# Editing a minibinder against TonB

The binder covers three parts of Flavobacterium TonB, an energy transducer: the face of a β-sheet, a neighbouring patch with aromatic side chains, and a hydrophobic N-terminal helix.

Target sequence: MKSVFTFFALLLVLNSFSQTTNEPAIDRHNSEPVVVQPTVVEVSDFDEDLILPYAFIDKTPSFVNCKYTTETENKACFHEKLQEHIKKHLKYPKAAKQNKVEAKAIVQFEISKEGNITNLKTKIKATNQDFYTLFEEEAIRIISKLPKFIPGEQKGKIVAVRYASIITFSLTDK

Starting binder, 66 residues: DFYYFEFFEFFFDNEEEAEEVVEALSEYLDGDEEIAERLKDLDDDDKYHALFLHFLDFFDDFDFDQ

Predicted starting complex, target first:
């Protein structure tokens, strides 16, 4: 209950902040009373500044070795190859293993228009938070070894894409 | 059974709290016409992933141990 109340209180603050940050719909650039022609198609500003969530785009980023014919198959291949990469590269931190500490790591990153990983962020929830840094360093190392991707596309244009995944450090899986 | 829903369970101690947060976040984002339009046609798991990415933008410093 406390977490839910804290979240709702934050939403109230964020709602006010988001309205300020989202630029009101009365932006003159988007409305037409003064300068712009009435039939405005989508503008290139969309492609330059937007970083779109993975699920929102027409063509999601791909590992170069994915073979697919549909976007559904592309998403499935991306998830599968990411999990294979994590499994292949994961090295359980020795001190954490010796102390039987387990963790889950959220990793959030962007796949740039060039297909590179950028803006990598982590959050670690460990059974003993004294080992936070060991799991964080390993999660970063795993993601940093990802290959260059084929970038995502929206409406035929290359876009940056935001993605999140979990890396699980479990001693019972093996 | 939704892979990306468990990302919310990562931050919250039980499924009921995670569900309440997801519902509140979805309702909050429905107030943005562009976001609501993009969410409309997603299956549930893709929707959870998109919602989670928005959630992370507001809660980078949030401490779930408190």
């Amino acid at each position: 209950m406390k977490s839910v109340f804290t979240f709702f209180a934050l939403l109230l603050v964020l709602n006010s902040f988001s309205q300020t940050t989202n630029e009101p719909a009365i932006d003159r650039h988007n409305s037409e009373p003064v300068v712009v022609q009435p039939t405005v198609v989508e503008v290139s500003d969309f492609d330059e500044d937007l970083i779109l969530p993975y699920a929102f785009i027409d063509k999601t980023p791909s590992f170069v070795n994915c073979k697919y014919t549909t976007e559904t198959e592309n998403k499935a291949c991306f998830h599968e190859k990411l999990q294979e990469h994590i499994k292949k590269h994961l090295k359980y931190p020795k001190a954490a293993k010796q102390n039987k500490v387990e963790a889950k790591a959220i990793v959030q990153f962007e796949i740039s228009k060039e297909g590179n990983i950028t803006n990598l962020k982590t959050k670690i929830k460990a059974t003993n938070q004294d080992f936070y840094t060991l799991f964080e360093e390993e999660a970063i190392r795993i993601i940093s070894k990802l290959p260059k991707f084929i970038p995502g596309e929206q409406k035929g244009k290359i876009v940056a894409v935001r993605y999140a995944s979990i890396i699980t450090f479990s001693l019972t899986d093996k | 059974d939704f892979y990306y829903f468990e990302f919310f369970e990562f931050f919250f101690d039980n499924e009921e709290e995670a569900e309440e947060v997801v519902e509140a976040l979805s309702e909050y984002l429905d107030g943005d016409e562009e976001i609501a339009e993009r969410l409309k046609d997603l299956d549930d798991d893709d929707k959870y992933h998109a919602l989670f990415l928005h959630f992370l933008d507001f809660f980078d410093d949030f401490d779930f141990d408190q």

Every structure and outcome here comes from computer prediction, and none from laboratory measurement. Each step edits the template, meaning the best design so far. Target residues are marked "target" or "TonB"; all others are the binder's.

## Step 1: E6L, F11T, E34R, F59G

Q: What follows from replacing two glutamates and two phenylalanines?

A: Computed binding goes down sharply. Only F11 has even marginal contact beforehand, with target I106 and K123, so the contacts do not explain why the variant has no reliable pose.

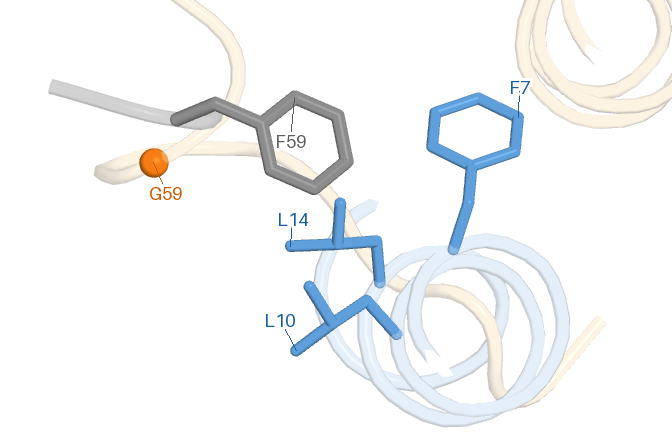
F59G on the earlier pose near target F7, L10 and L14, with the old side chain gray, the new orange and target residues blue. Here and below, any dashes link polar atoms that lie close in one sampled model; only those that persist from model to model count as bonds in the text.

## Step 2: E6D, F10M, L39N, L53R

Q: How does this largely polar set fare?

A: It is predicted to be very harmful. In the template, F10 lies against target K104, I106, K123 and K125, L39 against target F56, and L53 against target P53 and R162–A164. The variant cannot be placed confidently, plausibly because polar groups replace hydrophobic packing.

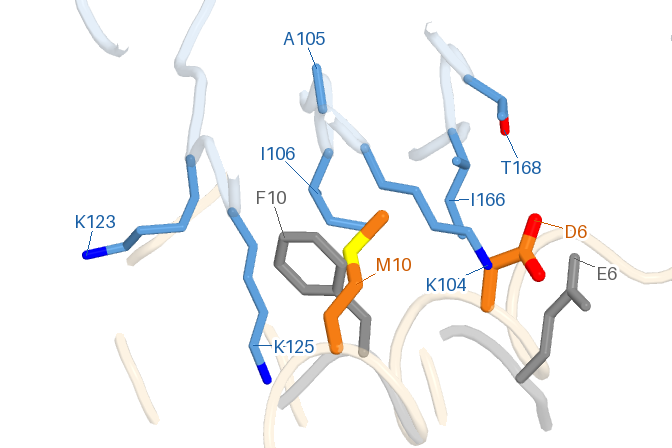
F10M and E6D on the earlier pose, near target K104, I106 and K125.

## Step 3: L39A, D65L

Q: What if helix 3 loses a leucine and the tail gains one?

A: The variant is less likely to bind, by the model, and its pose is uncertain. D65 has no steady partner, whereas L39 touches target F56, which alanine may be too short to reach.

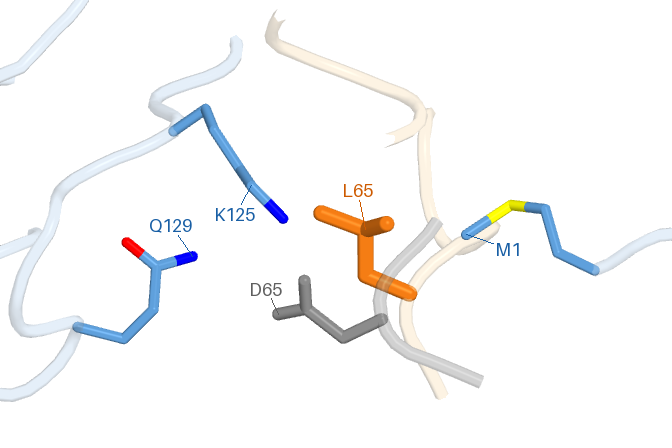
D65L near target M1, K125 and Q129.

## Step 4: F7Y, R38Y, F62H

Q: What do three polar rings do?

A: They are predicted to impair binding greatly, leaving no dependable pose. Originally F7 meets target I106, S165 and I166, R38 meets target F56, and F62 meets target L10. Any of these contacts could be disturbed.

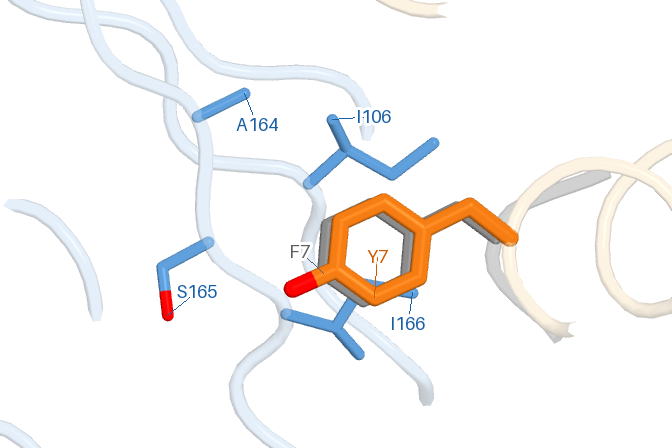
F7Y near target I106, S165 and I166.

## Step 5: L42F, L56T, D61W, F62G

Q: Does redistributing bulk around helix 4 matter?

A: The set is predicted to be neutral, and the template stays. In a different pose, F42 keeps target A55 and F56, T56 hydrogen-bonds to target Q108, and W61 spreads across the sheet. G62 gives up target L10, so gains and losses may cancel.

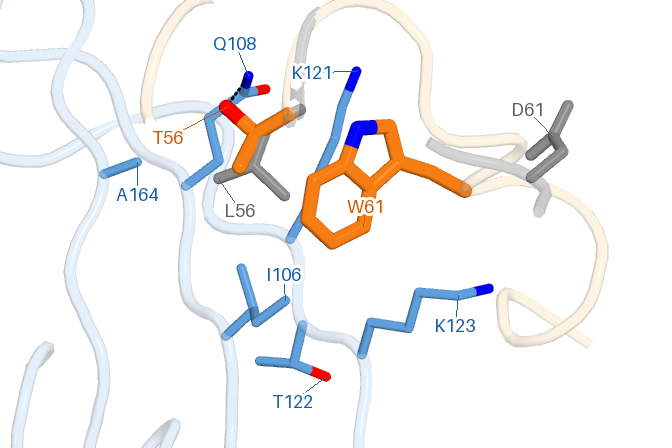
D61W and L56T near target I106, Q108 and K123, with the old binder on the new pose.

## Step 6: F10L, F11E, L42Y

Q: What if helix 1 loses two rings and a loop gains one?

A: Computed binding falls steeply, with no trustworthy pose. F10 and, marginally, F11 touch the sheet in the template, while L42 meets target A55 and F56. Leucine and glutamate may cover the sheet less well.

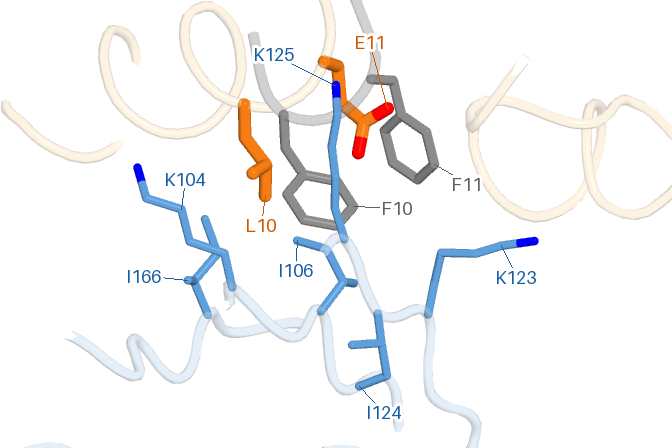
F10L and F11E on the earlier pose, near target I106, K123 and K125.

## Step 7: Y4F, H54F

Q: How do two phenylalanines compare with polar rings?

A: They are predicted to improve binding, and both enter the template. F4 loses the hydrogen bond to target Y163, but F54 rests against target P53 and F56, which histidine only grazes. A nonpolar ring plausibly suits that patch. The pose also shifts, pairing D60 with target K123.

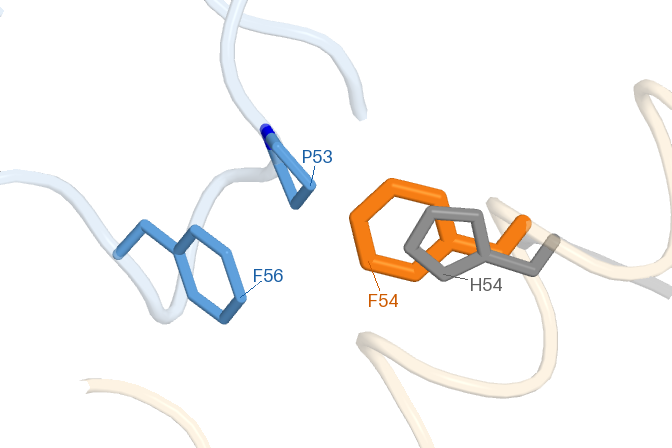
H54F beside target P53 and F56.

## Step 8: F11Y, G31K, A50V, D57E

Q: What comes of enlarging these four residues?

A: Computed binding goes up greatly, and all four are kept. V50 adds target P53 to alanine's contact with target F56, perhaps filling the patch better, although no edit is isolated. E57 preserves the salt bridge to target R162, Y11 loosens from the sheet, and K31 has no steady partner. The shifted pose lets Y3 hydrogen-bond to target Q83, while F59 and D60 lose target K123.

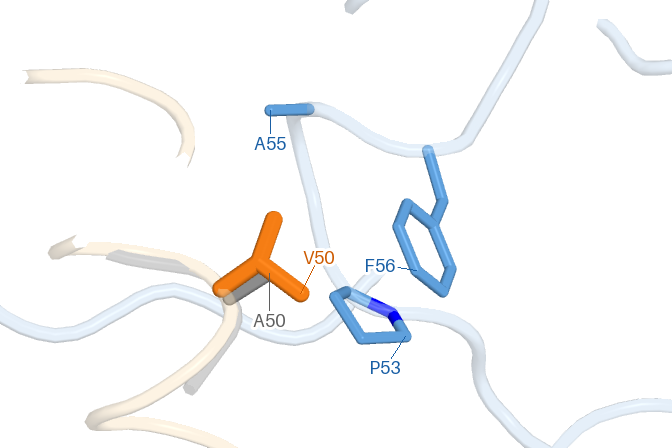
A50V beside target P53, A55 and F56.

## Step 9: F10S, E17A, V50I, L56F

Q: What if two side chains shrink and two grow?

A: This is predicted to be strongly deleterious, and no clear pose emerges. Serine probably cannot replace F10's broad sheet contact. Extra bulk might also crowd target P53 and F56 at position 50, or target Q108 at position 56.

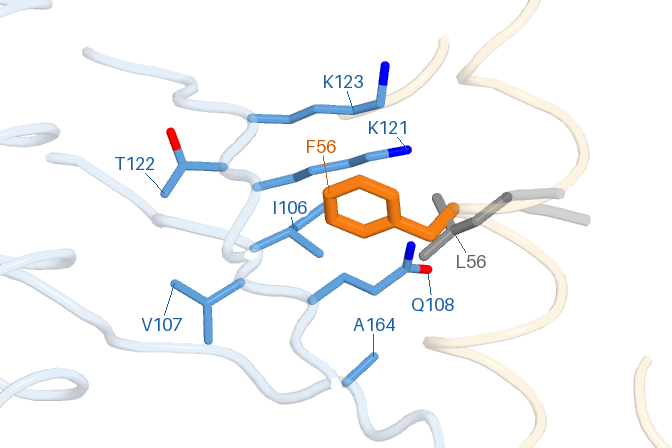
L56F near target I106, Q108 and A164.

## Step 10: D32K, L39W, L42F

Q: How do a charge reversal and two added rings fare?

A: The variant is far less likely to bind, by the model, and its placement is unresolved. Both leucines touch target F56, where rings may be too bulky. L42F appears in the neutral step 5, suggesting that the other edits, or the combination, matter more.

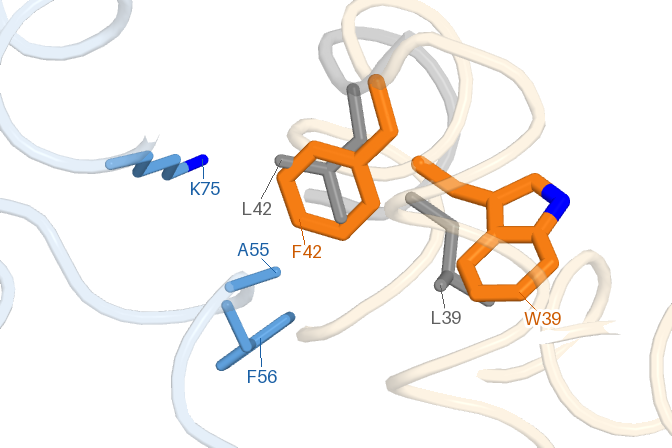
L42F and L39W near target A55, F56 and K75.

## Step 11: A24Y, D32N

Q: What does adding a ring and removing a charge do?

A: Computed binding drops sharply. The pose changes, yet position 24 has no steady contact before or after, and position 32 loses only a faint one with target E42. The contacts leave this unexplained.

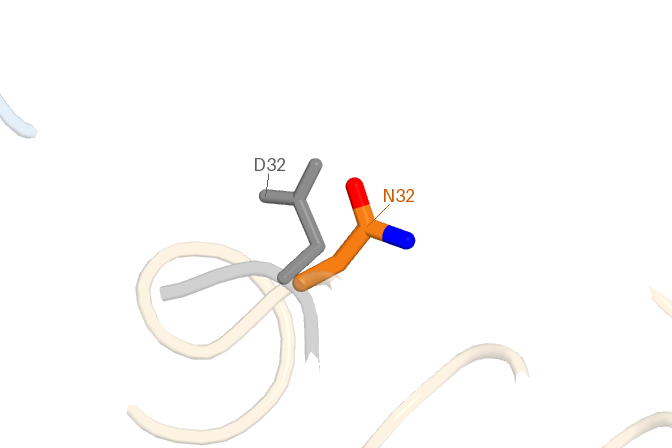
D32N, with the old binder on the new pose and no target residue close enough to draw.

## Step 12: E20D, L29Y, E34A

Q: How do these edits in helices 2 and 3 turn out?

A: They are predicted to be very harmful. None of the old residues steadily touches TonB; in the shifted pose, D20 reaches target V4. The contacts offer no clear cause.

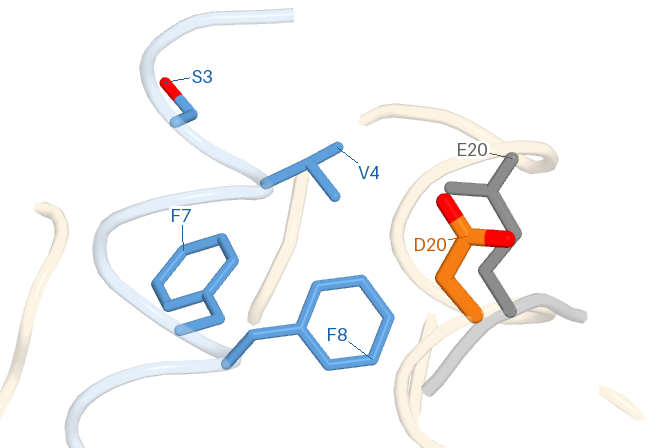
E20D near target V4, F7 and F8.

## Step 13: F7L, F54Y, F62Y

Q: What happens when three phenylalanines are replaced?

A: The set is predicted to be beneficial and becomes the template. L7 keeps target S165 and I166 and adds target I106 and A164. Y54 holds target P53 and F56, and Y62 reaches target L10. Y3 also gains a hydrogen bond to target S165 as the pose shifts, so helix 1 may sit better.

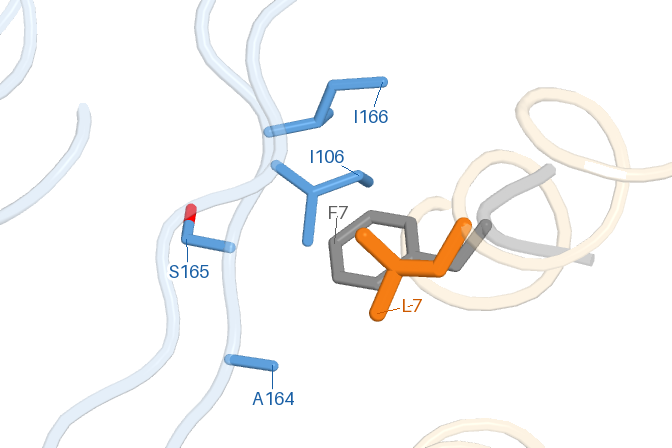
F7L beside target I106 and A164–I166.

## Step 14: A24Y, L53E, Y62M

Q: What do tyrosine, glutamate and methionine do here?

A: They are predicted to impair binding severely, and the pose becomes unreliable. In the template, A24 touches target F8, Y62 touches target L10, and L53 nestles against target P53 and R162–A164. Burying a charge in that last site is probably costly.

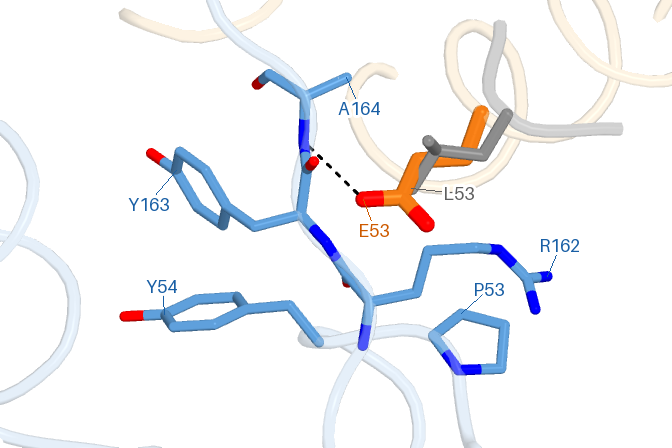
L53E near target P53, R162 and Y163.

## Step 15: K31M, L53Q

Q: How do two uncharged replacements compare?

A: Computed binding goes down substantially. M31 loses the hydrogen bond that K31 now makes to target N15. Q53 hydrogen-bonds to the backbone of target Y163 but loses target R162 and A164, suggesting that a polar bond poorly replaces leucine's fit.

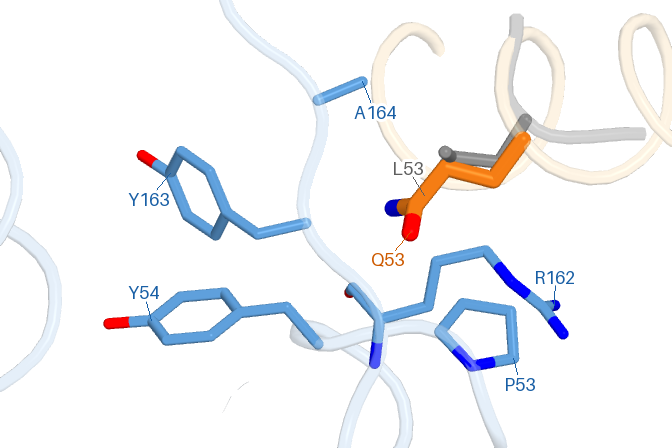
L53Q near target P53 and R162–A164.

## Step 16: R38K, D60P

Q: What about lysine in helix 3 and proline in the tail?

A: The pair is predicted to be helpful and is carried forward. K38 keeps target F56 without arginine's close approach to target K155, possibly easing repulsion between positive charges. P60 has no steady contact, where aspartate had only faint ones. F12, E20 and Y62 gain contacts near TonB's N-terminus, while L7 loses target I106 and A164.

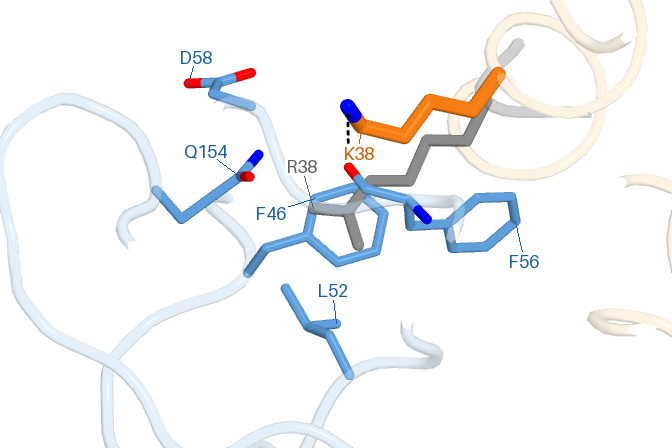
R38K near target L52, F56 and Q154.

## Step 17: K31F, K38W

Q: What if two lysines become aromatic?

A: By the model, the variant is much less likely to bind. W38 still touches target F56, but F31 loses the bond to target N15. The pose shifts and F12, E17 and E20 release TonB's N-terminal helix, which may explain the decline.

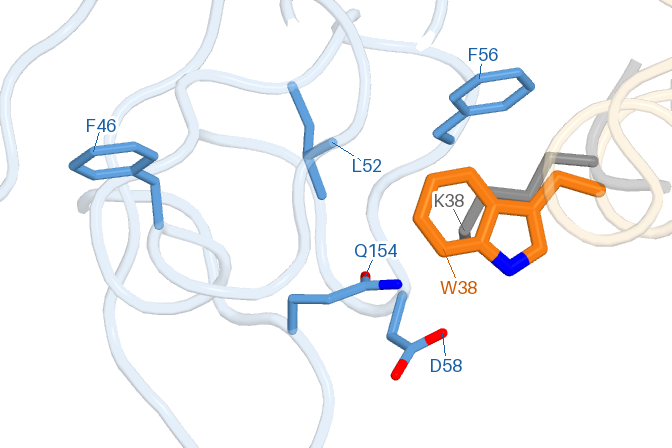
K38W near target L52, F56 and Q154.

## Step 18: Y3I, F12E

Q: How does replacing the rings at either end of helix 1 turn out?

A: It is predicted to be highly deleterious. I3 keeps target H79 but, lacking a hydroxyl, loses the hydrogen bonds to target Q83 and S165. E12 gives up the packing against target F7. Either loss could contribute.

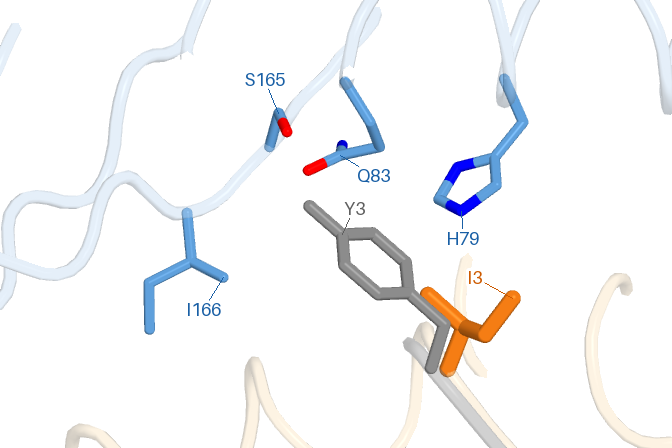
Y3I near target H79, Q83 and S165.

## Step 19: L53Y, D61E

Q: What do a tyrosine and a longer acid do?

A: Computed binding falls markedly. Y53 keeps target P53 and R162 but loses target Y163 and A164 and the backbone hydrogen bond. E61 only brushes TonB. The pose shifts, perhaps because the ring is too large for leucine's site.

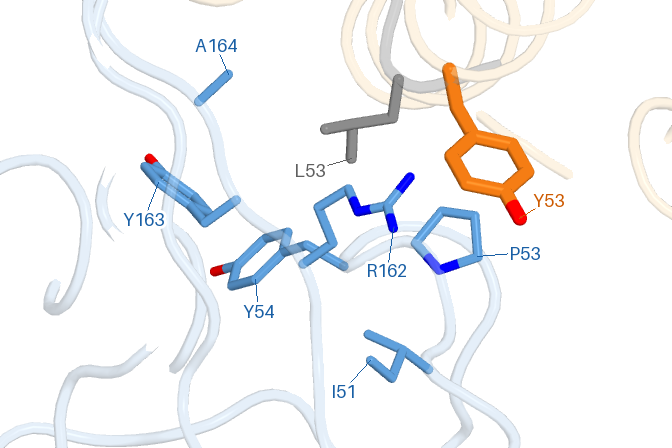
L53Y near target P53 and R162–A164.

## What TonB wants from a binder

The best design comes from step 16 and is predicted to bind far better than the start. It carries Y4F, F7L, F11Y, G31K, R38K, A50V, H54Y, D57E, D60P and F62Y.

Final sequence: DFYFFELFEFYFDNEEEAEEVVEALSEYLDKDEEIAEKLKDLDDDDKYHVLFLYFLEFFPDYDFDQ

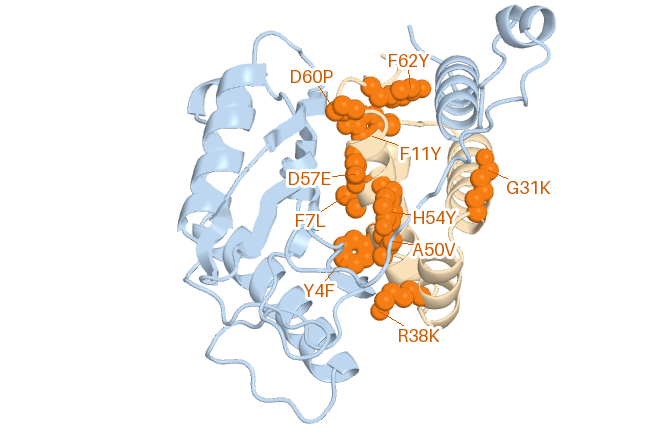
The final complex, with TonB pale blue, the binder pale orange and side chains that differ from the start as orange spheres.

Since edits always come in groups, preferences at single positions are inferences. On and beside the sheet, the predictions favor leucine at 53 against target P53 and R162–A164, phenylalanine at 10 among target I106 and the nearby lysines, and tyrosine at 3, hydrogen-bonded to target Q83 and S165. Nonpolar L7 packs alongside, and acidic E6, D13, E57 and D63 pair with target K104, K125, R162 and K123, respectively.

Around target F56, they favor leucines at 39 and 42, valine at 50, phenylalanine or tyrosine at 54, and lysine at 38. Along TonB's N-terminal helix, the favored design offers aromatic F12, Y28, F59 and Y62, with K31 bonding to target N15.

The predictions argue against charged, polar or aromatic replacements for L53, losing the ring at 3, 10 or 12, shrinking or enlarging L39, and making position 31 hydrophobic.